# A nanobody against a Rhodobacterales CoA-binding domain-containing protein

The starting design is a 116-residue nanobody, modelled against a CoA-binding domain-containing protein from Rhodobacterales.

Target sequence: MLENPSDAEIYDLLATPLRIALVGASLNPARASHSVGNMLAGRGHHVVGVNPGHAGTPLFGQLIVARLEDVPGPVDMVDVFRQSDALPAIVETVITQMPSVKVIWTQLDVVHEEAAARARAAGLMVIQDRCPVIEYRRLF

Starting nanobody: QLQLVESGGGLVQAGGSMRLSCAASGTISNYWIGWHRQAPGKQRELVAKIISTFPFYDDSVKGRFTISRDNTKNTVYLQMNSLKVEDTAVYYCAAERSVEYGPLYWGQGTQVTVSS

Modelled complex:
């Protein structure tokens, strides 16, 4: 059983504009990250895609960056579209290099309980195995 | 390994309707699943996809096509109304979980031909 925040906490998070780093960004409209990133940007969030293979390409109204730590300015939330095995390294980058980040959100079927525990111990809110498209419809 | 099998394609006159089905070999409740099409000499393009009960449509089909799913039957449907000759293509079912560079599962495709 995942220990996600309450519906009220998730609602409060999504109710205000966020600066989001979206890890696993894709230019392919068939990919979930493309649809979710565009939906988030359309709701007024500032979304920067992270993908080493596409750095410098426009997406979500910003330029894709190669590495998570390269996202310009403060980041409120990291939204993860990478395999579960990538979570420990992402969490370590957030903790050691990105002090503004308050939230790590992982997409459907992306779960790593050890990494999540590490992030929570560092004071981060962790949401796992959730899709913002679903949460907006469910909670708003 | 998720397997996807399309059915329901065929020949239809312009202005007609057709329903495609995509049967999955297993549970699809957490998948982004949808339809792509490839016309002769063209690249494969997204038509519609659905996550949970929430559909997304390419602008070229919005208002004419409806995607739906029945998780108890592990099946996704594409209802195509007001068909145009330009809708002629091989239609493929595709499914993925929200992981960039993860597997994107494809069916073998079903031919839809719209005659004038």
């Amino acid at each position: 059983m995942l220990e996600n925040p309450s519906d009220a906490e998730i609602y409060d998070l999504l109710a205000t504009p966020l600066r989001i780093a979206l890890v696993g960004a894709s230019l392919n409209p068939a990919r979930a990250s493309h649809s979710v990133g565009n939906m988030l940007a359309g709701r007024g969030h500032h979304v920067v895609g992270v993908n080493p293979g596409h750095a410098g390409t426009p997406l979500f109204g910003q330029l894709i960056v190669a590495r998570l730590e390269d996202v310009p300015g403060p980041v409120d939330m990291v939204d993860v579209f990478r395999q579960s095995d990538a979570l420990p390294a992402i969490v370590e980058t957030v903790i050691t290099q990105m002090p503004s980040v308050k939230v790590i959100w992982t997409q459907l079927d992306v779960v790593h309980e050890e990494a999540a525990a590490r992030a929570r111990a560092a004071g981060l809110m962790v949401i796992q195995d959730r899709c913002p498209v679903i949460e907006y419809r469910r909670l708003f | 390994q998720l397997q996807l099998v399309e059915s329901g394609g065929g020949l239809v006159q312009a202005g007609g309707s057709m329903r495609l089905s995509c049967a999955a070999s297993g549970t699809i409740s957490n998948y982004w699943i949808g339809w792509h099409r490839q016309a002769p000499g063209k690249q494969r393009e997204l038509v519609a996809k659905i996550i949970s009960t929430f559909p997304f449509y390419d602008d070229s089909v919005k208002g004419r096509f409806t995607i739906s799913r029945d998780n108890t039957k592990n099946t996704v449907y594409l209802q195509m109304n007001s068909l145009k000759v330009e809708d002629t293509a091989v239609y493929y079912c595709a499914a993925e979980r929200s992981v960039e560079y993860g597997p994107l599962y494809w069916g073998q495709g079903t031919q839809v031909t719209v005659s004038s």

Numbering runs sequentially along each chain, without an antibody scheme. In CDR1, binder W32 lies on the target's helical A32, S35 and V36. CDR2 covers target V133, I134 and R137, while its K49 hydrogen-bonds to target P29, R31 and S35. CDR3 reaches across the target loops carrying G24, R31, F81 to Q83, Q107 and D109.

All structures and outcomes here come from comparing computed models, and none is measured. Each mutant is built from, and judged against, the best design so far, called the template.

## 1. W to N at position 32

Checked in silico, W to N at position 32 looks like a severe downgrade. The tryptophan rests on target A32, S35 and V36, whereas the mutant cannot be placed reliably. A small polar amide probably cannot replace that broad ring.

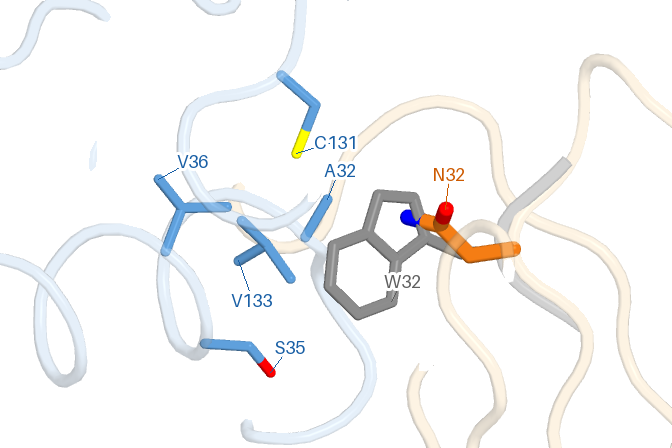
W to N at position 32, overlaid on the template's pose, with the old side chain gray, the new orange, and target residues including A32, S35 and V36 blue. Each close-up shows one of several predicted models, with close polar atoms joined by dashes; the description keeps to bonds found in a majority of the models.

## 2. R to E at position 97

Taken alone, R to E at position 97 is predicted to bind far less tightly than the template. The arginine forms a salt bridge with target D109; the mutant has no dependable pose. Repulsion between two carboxylates is a plausible cause.

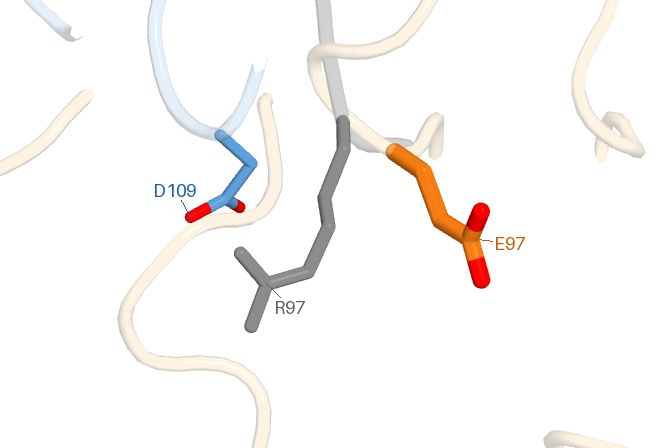
R to E at position 97, beside target D109.

## 3. R to E at position 97, S to P at position 98

Prediction places R to E at position 97 with S to P at position 98 far below the template. The original pair touches target D109, F81 and Q107, but the mutant's placement is uncertain. Since E97 is already damaging alone, proline's share is unknown.

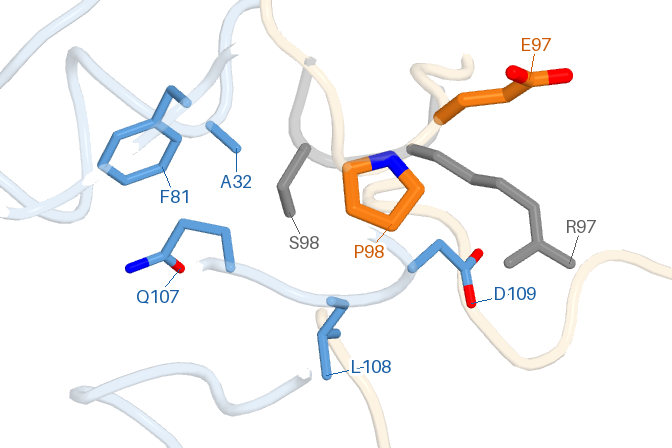
R to E at position 97 and S to P at position 98, near target F81, Q107 and D109.

## 4. W to F at position 32, E to Q at position 100

Introduced together, W to F at position 32 and E to Q at position 100 badly compromise predicted affinity. In the template, W32 covers the helix around target S35, and E100 lies against target G24. Both changes seem conservative, yet no trustworthy pose emerges, and their effects cannot be separated.

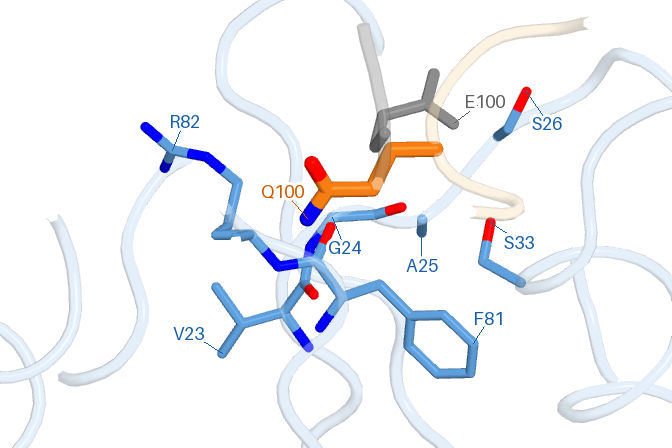
E to Q at position 100, overlaid on the template's pose, near target G24, S33 and F81.

## 5. S to F at position 98

With S to F at position 98, modelled binding deteriorates sharply. Serine fits against target F81 and Q107. Phenylalanine leaves F81 and meets target A32, Q107 and L108, while binder F54 loses target V133. The ring may be too bulky here, shifting the rest of the interface.

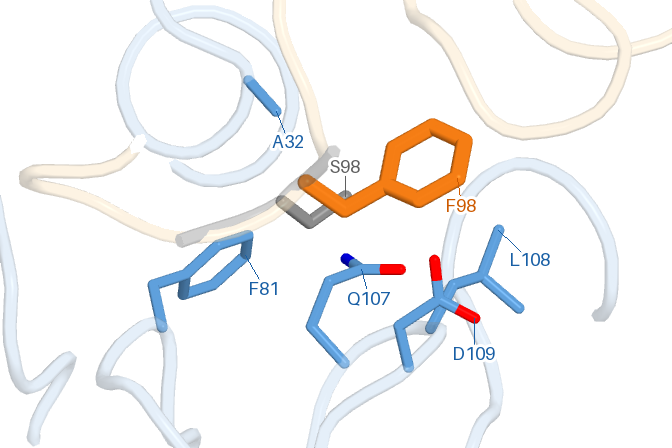
S to F at position 98, among target A32, F81, Q107 and L108.

## 6. F to V at position 56, Y to T at position 101

In silico, F to V at position 56 with Y to T at position 101 looks like a downgrade. Position 56 gives up target V133 and only grazes S35. Position 101 trades a hydrogen bond to target N51 for contact with Q83, and binder F54 loses target I134. Thinner hydrophobic cover may contribute.

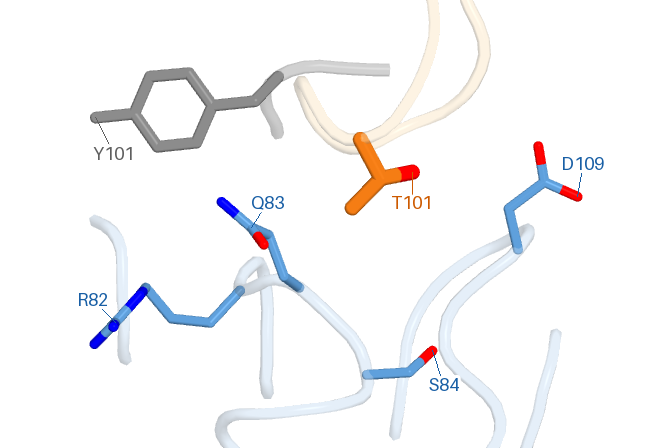
Y to T at position 101, with the template overlaid on the new pose, near target R82 and Q83.

## 7. W to F at position 32, S to G at position 52

The mutant with W to F at position 32 and S to G at position 52 is expected to bind far less tightly. Both changes remove atoms that face target helices, around V36 and I134 respectively. No reliable pose results. F32 again falls under suspicion, though it is not isolated.

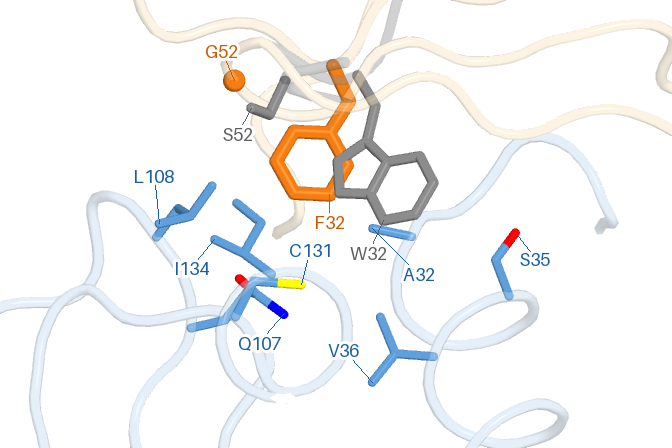
W to F at position 32 and S to G at position 52, near target S35, V36 and I134.

## 8. S to I at position 98, E to Y at position 100

Computation ranks S to I at position 98 with E to Y at position 100 far below the template. Position 98 lets go of target F81 and Q107 and finds no stable partner. Position 100 leans on target R82, losing G24 and the backbone hydrogen bond with F81. The larger residues may unseat CDR3.

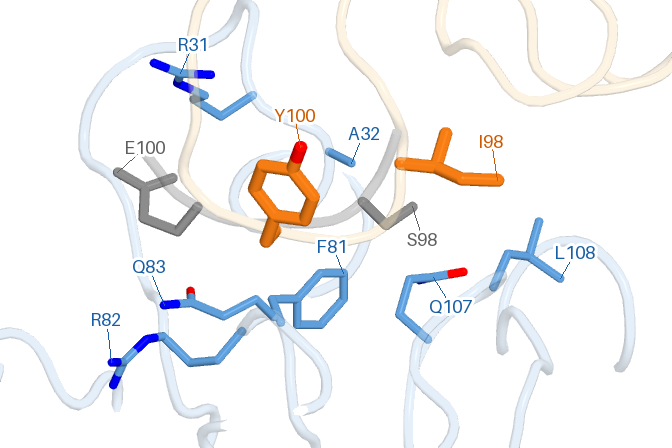
S to I at position 98 and E to Y at position 100, near target F81, R82 and Q107.

## 9. W to H at position 32, F to E at position 56

Introducing W to H at position 32 and F to E at position 56 greatly lowers predicted affinity. Histidine keeps target A32 but loses S35 and V36. Glutamate merely brushes target V133, where phenylalanine packs. Polar replacements probably suit these valine-bearing surfaces poorly.

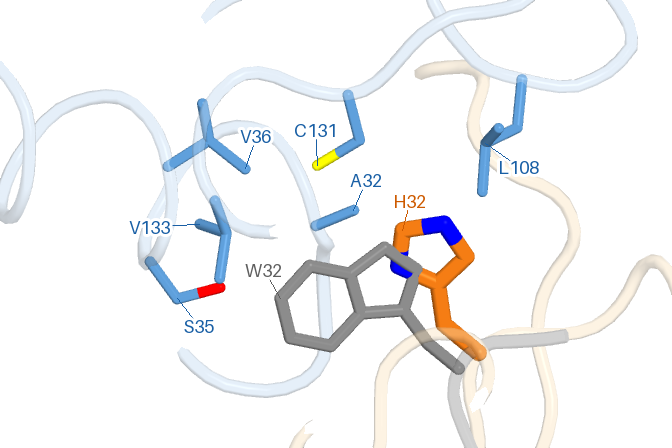
W to H at position 32, beside target A32, S35 and V36.

## 10. S to A at position 98, E to T at position 100

With S to A at position 98 and E to T at position 100, modelled binding improves. Alanine retains target F81 and Q107. Threonine keeps the contact with target G24 and the backbone pairing with F81, adding hydrogen bonds to S33 and the G24 backbone. Its short hydroxyl-bearing side chain may fit better, though either change could be responsible. Both enter the template.

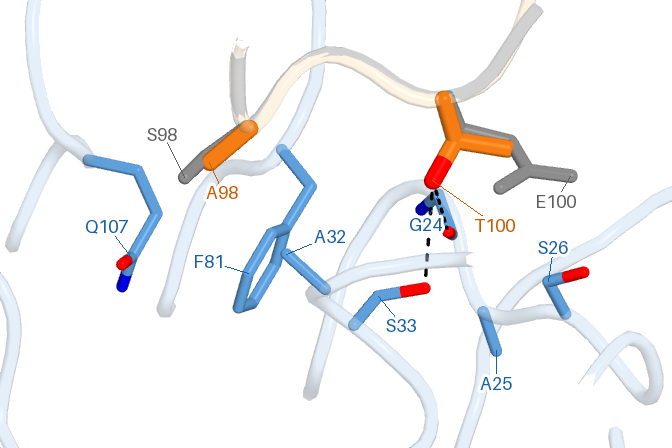
S to A at position 98 and E to T at position 100, near target G24, S33, F81 and Q107.

## 11. L to I at position 104

Checked in silico, L to I at position 104 looks like an upgrade. Contact moves from target A30 to R31, and binder F56 gains target S35. Branching nearer the backbone may suit the arginine's aliphatic stem. The change is carried forward.

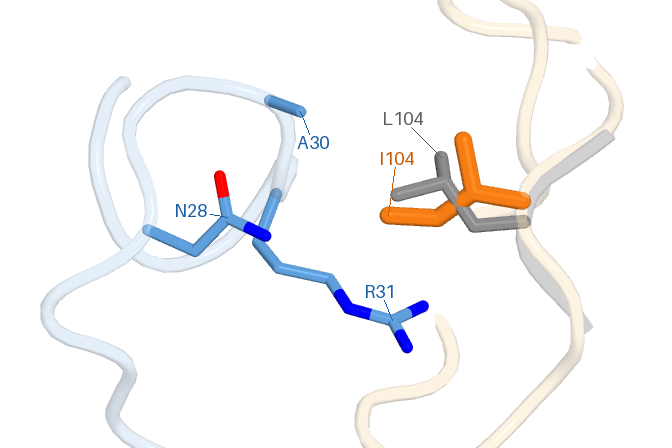
L to I at position 104, beside target N28, A30 and R31.

## 12. E to D at position 96, Y to D at position 101

Taken together, E to D at position 96 and Y to D at position 101 are predicted to tighten binding. D96 preserves the salt bridge to target R31 and the hydrogen bond to the A32 backbone. D101 gives up target N51 but adds a salt bridge to R82 and hydrogen bonds with Q83, a charge pairing that plausibly helps, although neither change is isolated.

Elsewhere, binder N30, W32 and W106 gain target L108, V133 and A30 respectively, while binder F56 leaves target S35. Both changes join the template.

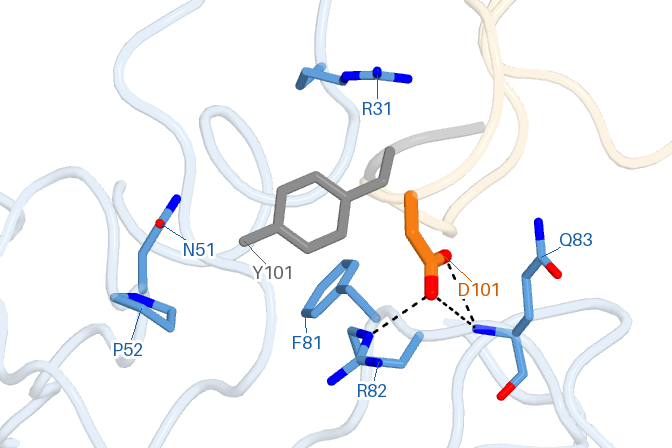
Y to D at position 101, near target N51, R82 and Q83.

## 13. T to D at position 100, D to P at position 101

Prediction places T to D at position 100 with D to P at position 101 below the template. D100 leaves target G24 but gains a salt bridge to R31 and backbone bonds with R82 and Q83. Proline, lacking both charge and an amide hydrogen, scarcely reaches target R82. Losing the D101 network may outweigh the gains.

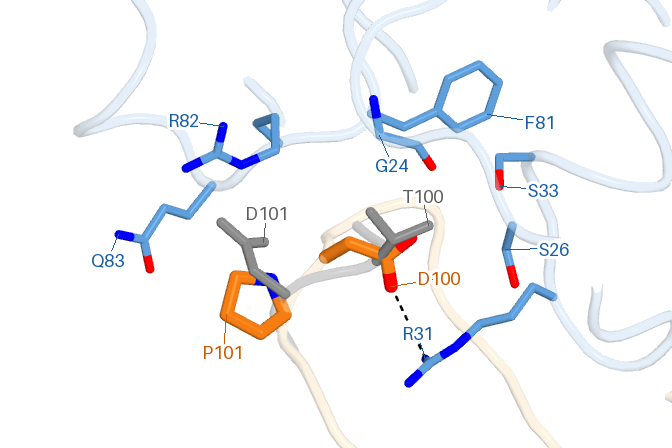
T to D at position 100 and D to P at position 101, near target R31, R82 and Q83.

## 14. K to D at position 49, D to T at position 101

Introduced into the binder, K to D at position 49 and D to T at position 101 severely compromise computed affinity. D49 still bonds to target S35, but a carboxylate cannot donate lysine's hydrogen bonds to the P29 and R31 backbone. T101 bonds to target Q83 without the R82 salt bridge. Either loss could matter.

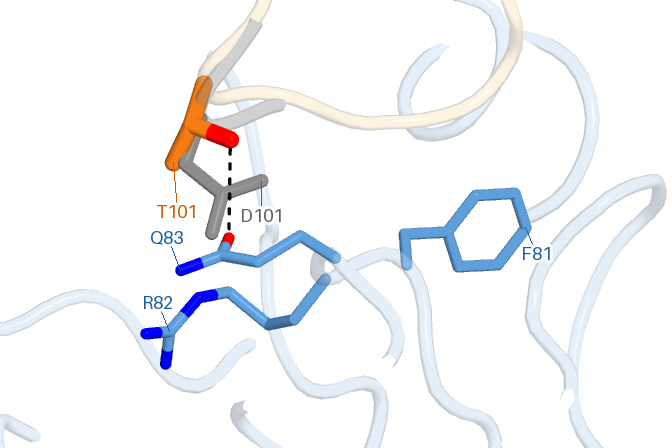
D to T at position 101, beside target F81, R82 and Q83.

## 15. N to F at position 30, F to Y at position 54

With N to F at position 30 and F to Y at position 54, predicted binding stays about the same. F30 keeps target L108 and D109, without asparagine's hydrogen bond, and Y54 keeps target I134 and R137. Preserved packing may explain the tolerance. The template is unchanged.

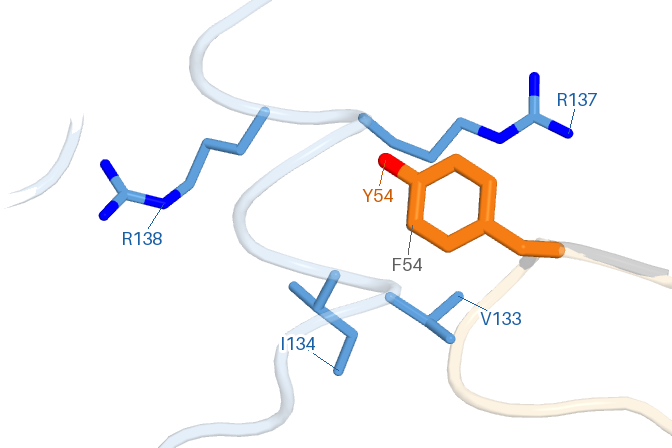
F to Y at position 54, beside target I134 and R137.

## 16. D to E at position 101

In silico, D to E at position 101 looks like a wash. The longer acid still pairs with target R82 and bonds to the Q83 backbone, suggesting that exact length matters little. The template keeps D101.

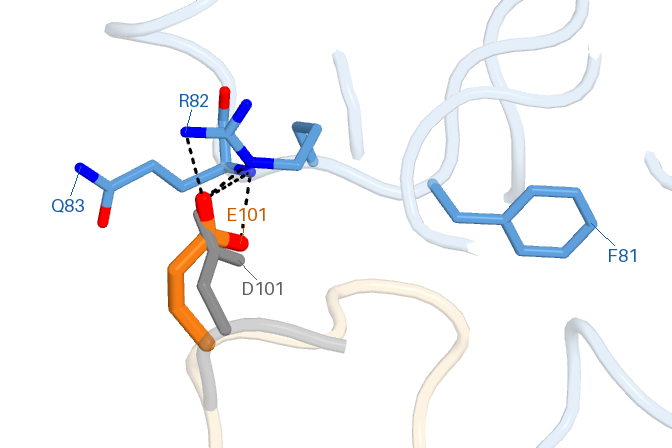
D to E at position 101, beside target R82 and Q83.

## 17. R to Y at position 97, A to V at position 98

The mutant with R to Y at position 97 and A to V at position 98 is expected to bind far less tightly. Tyrosine replaces the salt bridge to target D109 with a hydrogen bond and packing. Valine leaves target F81 and touches A32, Q107 and L108. This repeats the phenylalanine pattern of mutant 5, hinting at crowding.

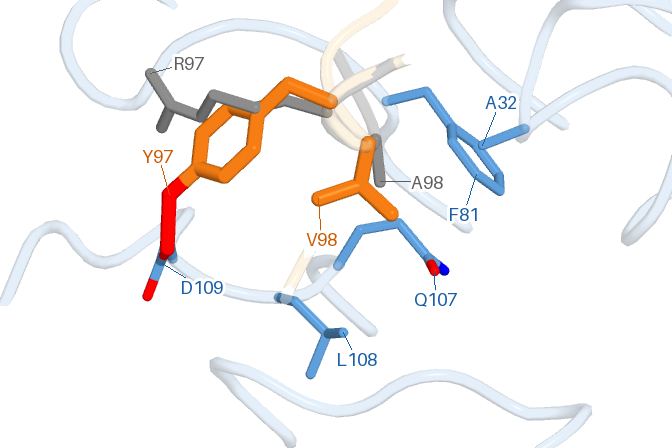
R to Y at position 97 and A to V at position 98, near target F81, Q107 and D109.

## 18. R to S at position 97

Computation puts R to S at position 97 about level with the template, which keeps R97. Serine loses the salt bridge to target D109 and only skims A32. The bridge thus seems dispensable here, so mutant 2 probably suffers from added negative charge, although its template differs.

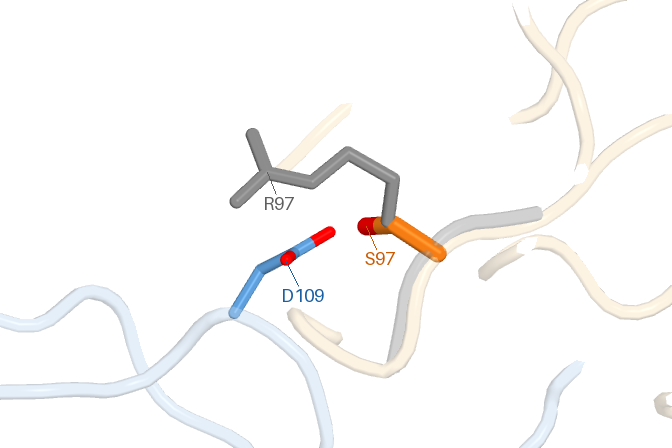
R to S at position 97, with target D109.

## What this target asks of a binder

The best design is mutant 12, predicted to bind far better than the start. It carries D96, A98, T100, D101 and I104, all in CDR3.

Final nanobody: QLQLVESGGGLVQAGGSMRLSCAASGTISNYWIGWHRQAPGKQRELVAKIISTFPFYDDSVKGRFTISRDNTKNTVYLQMNSLKVEDTAVYYCAADRAVTDGPIYWGQGTQVTVSS

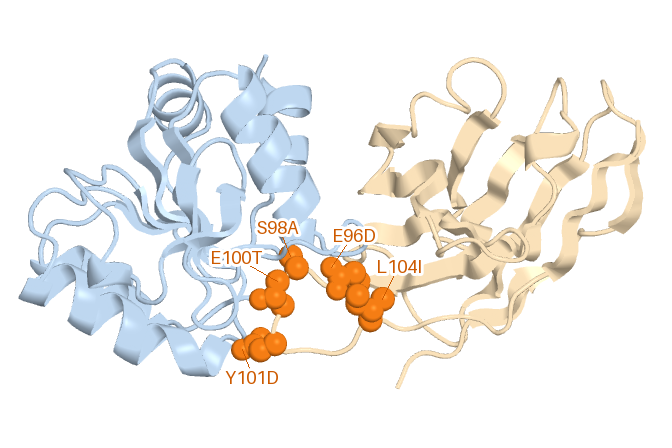
The final complex, with the target pale blue, the binder pale orange, and side chains that differ from the start as orange spheres.

Against the target's helices, the predictions favor tryptophan at binder position 32 and aromatic rings at 54 and 56. Near the target's arginines they favor acids: position 96 facing R31, and either D or E at 101 facing R82. They also favor a very small residue at 98, threonine at 100 beside target G24, isoleucine at 104, and lysine at 49 to bond with the target backbone. Several of these preferences rest only on paired changes.

Position 97 accepts arginine or serine, and positions 30 and 54 allow some variation. The predictions argue against an acid at 97 beside target D109, bulk at 98, smaller residues at 32, and combinations that remove the acid at 101.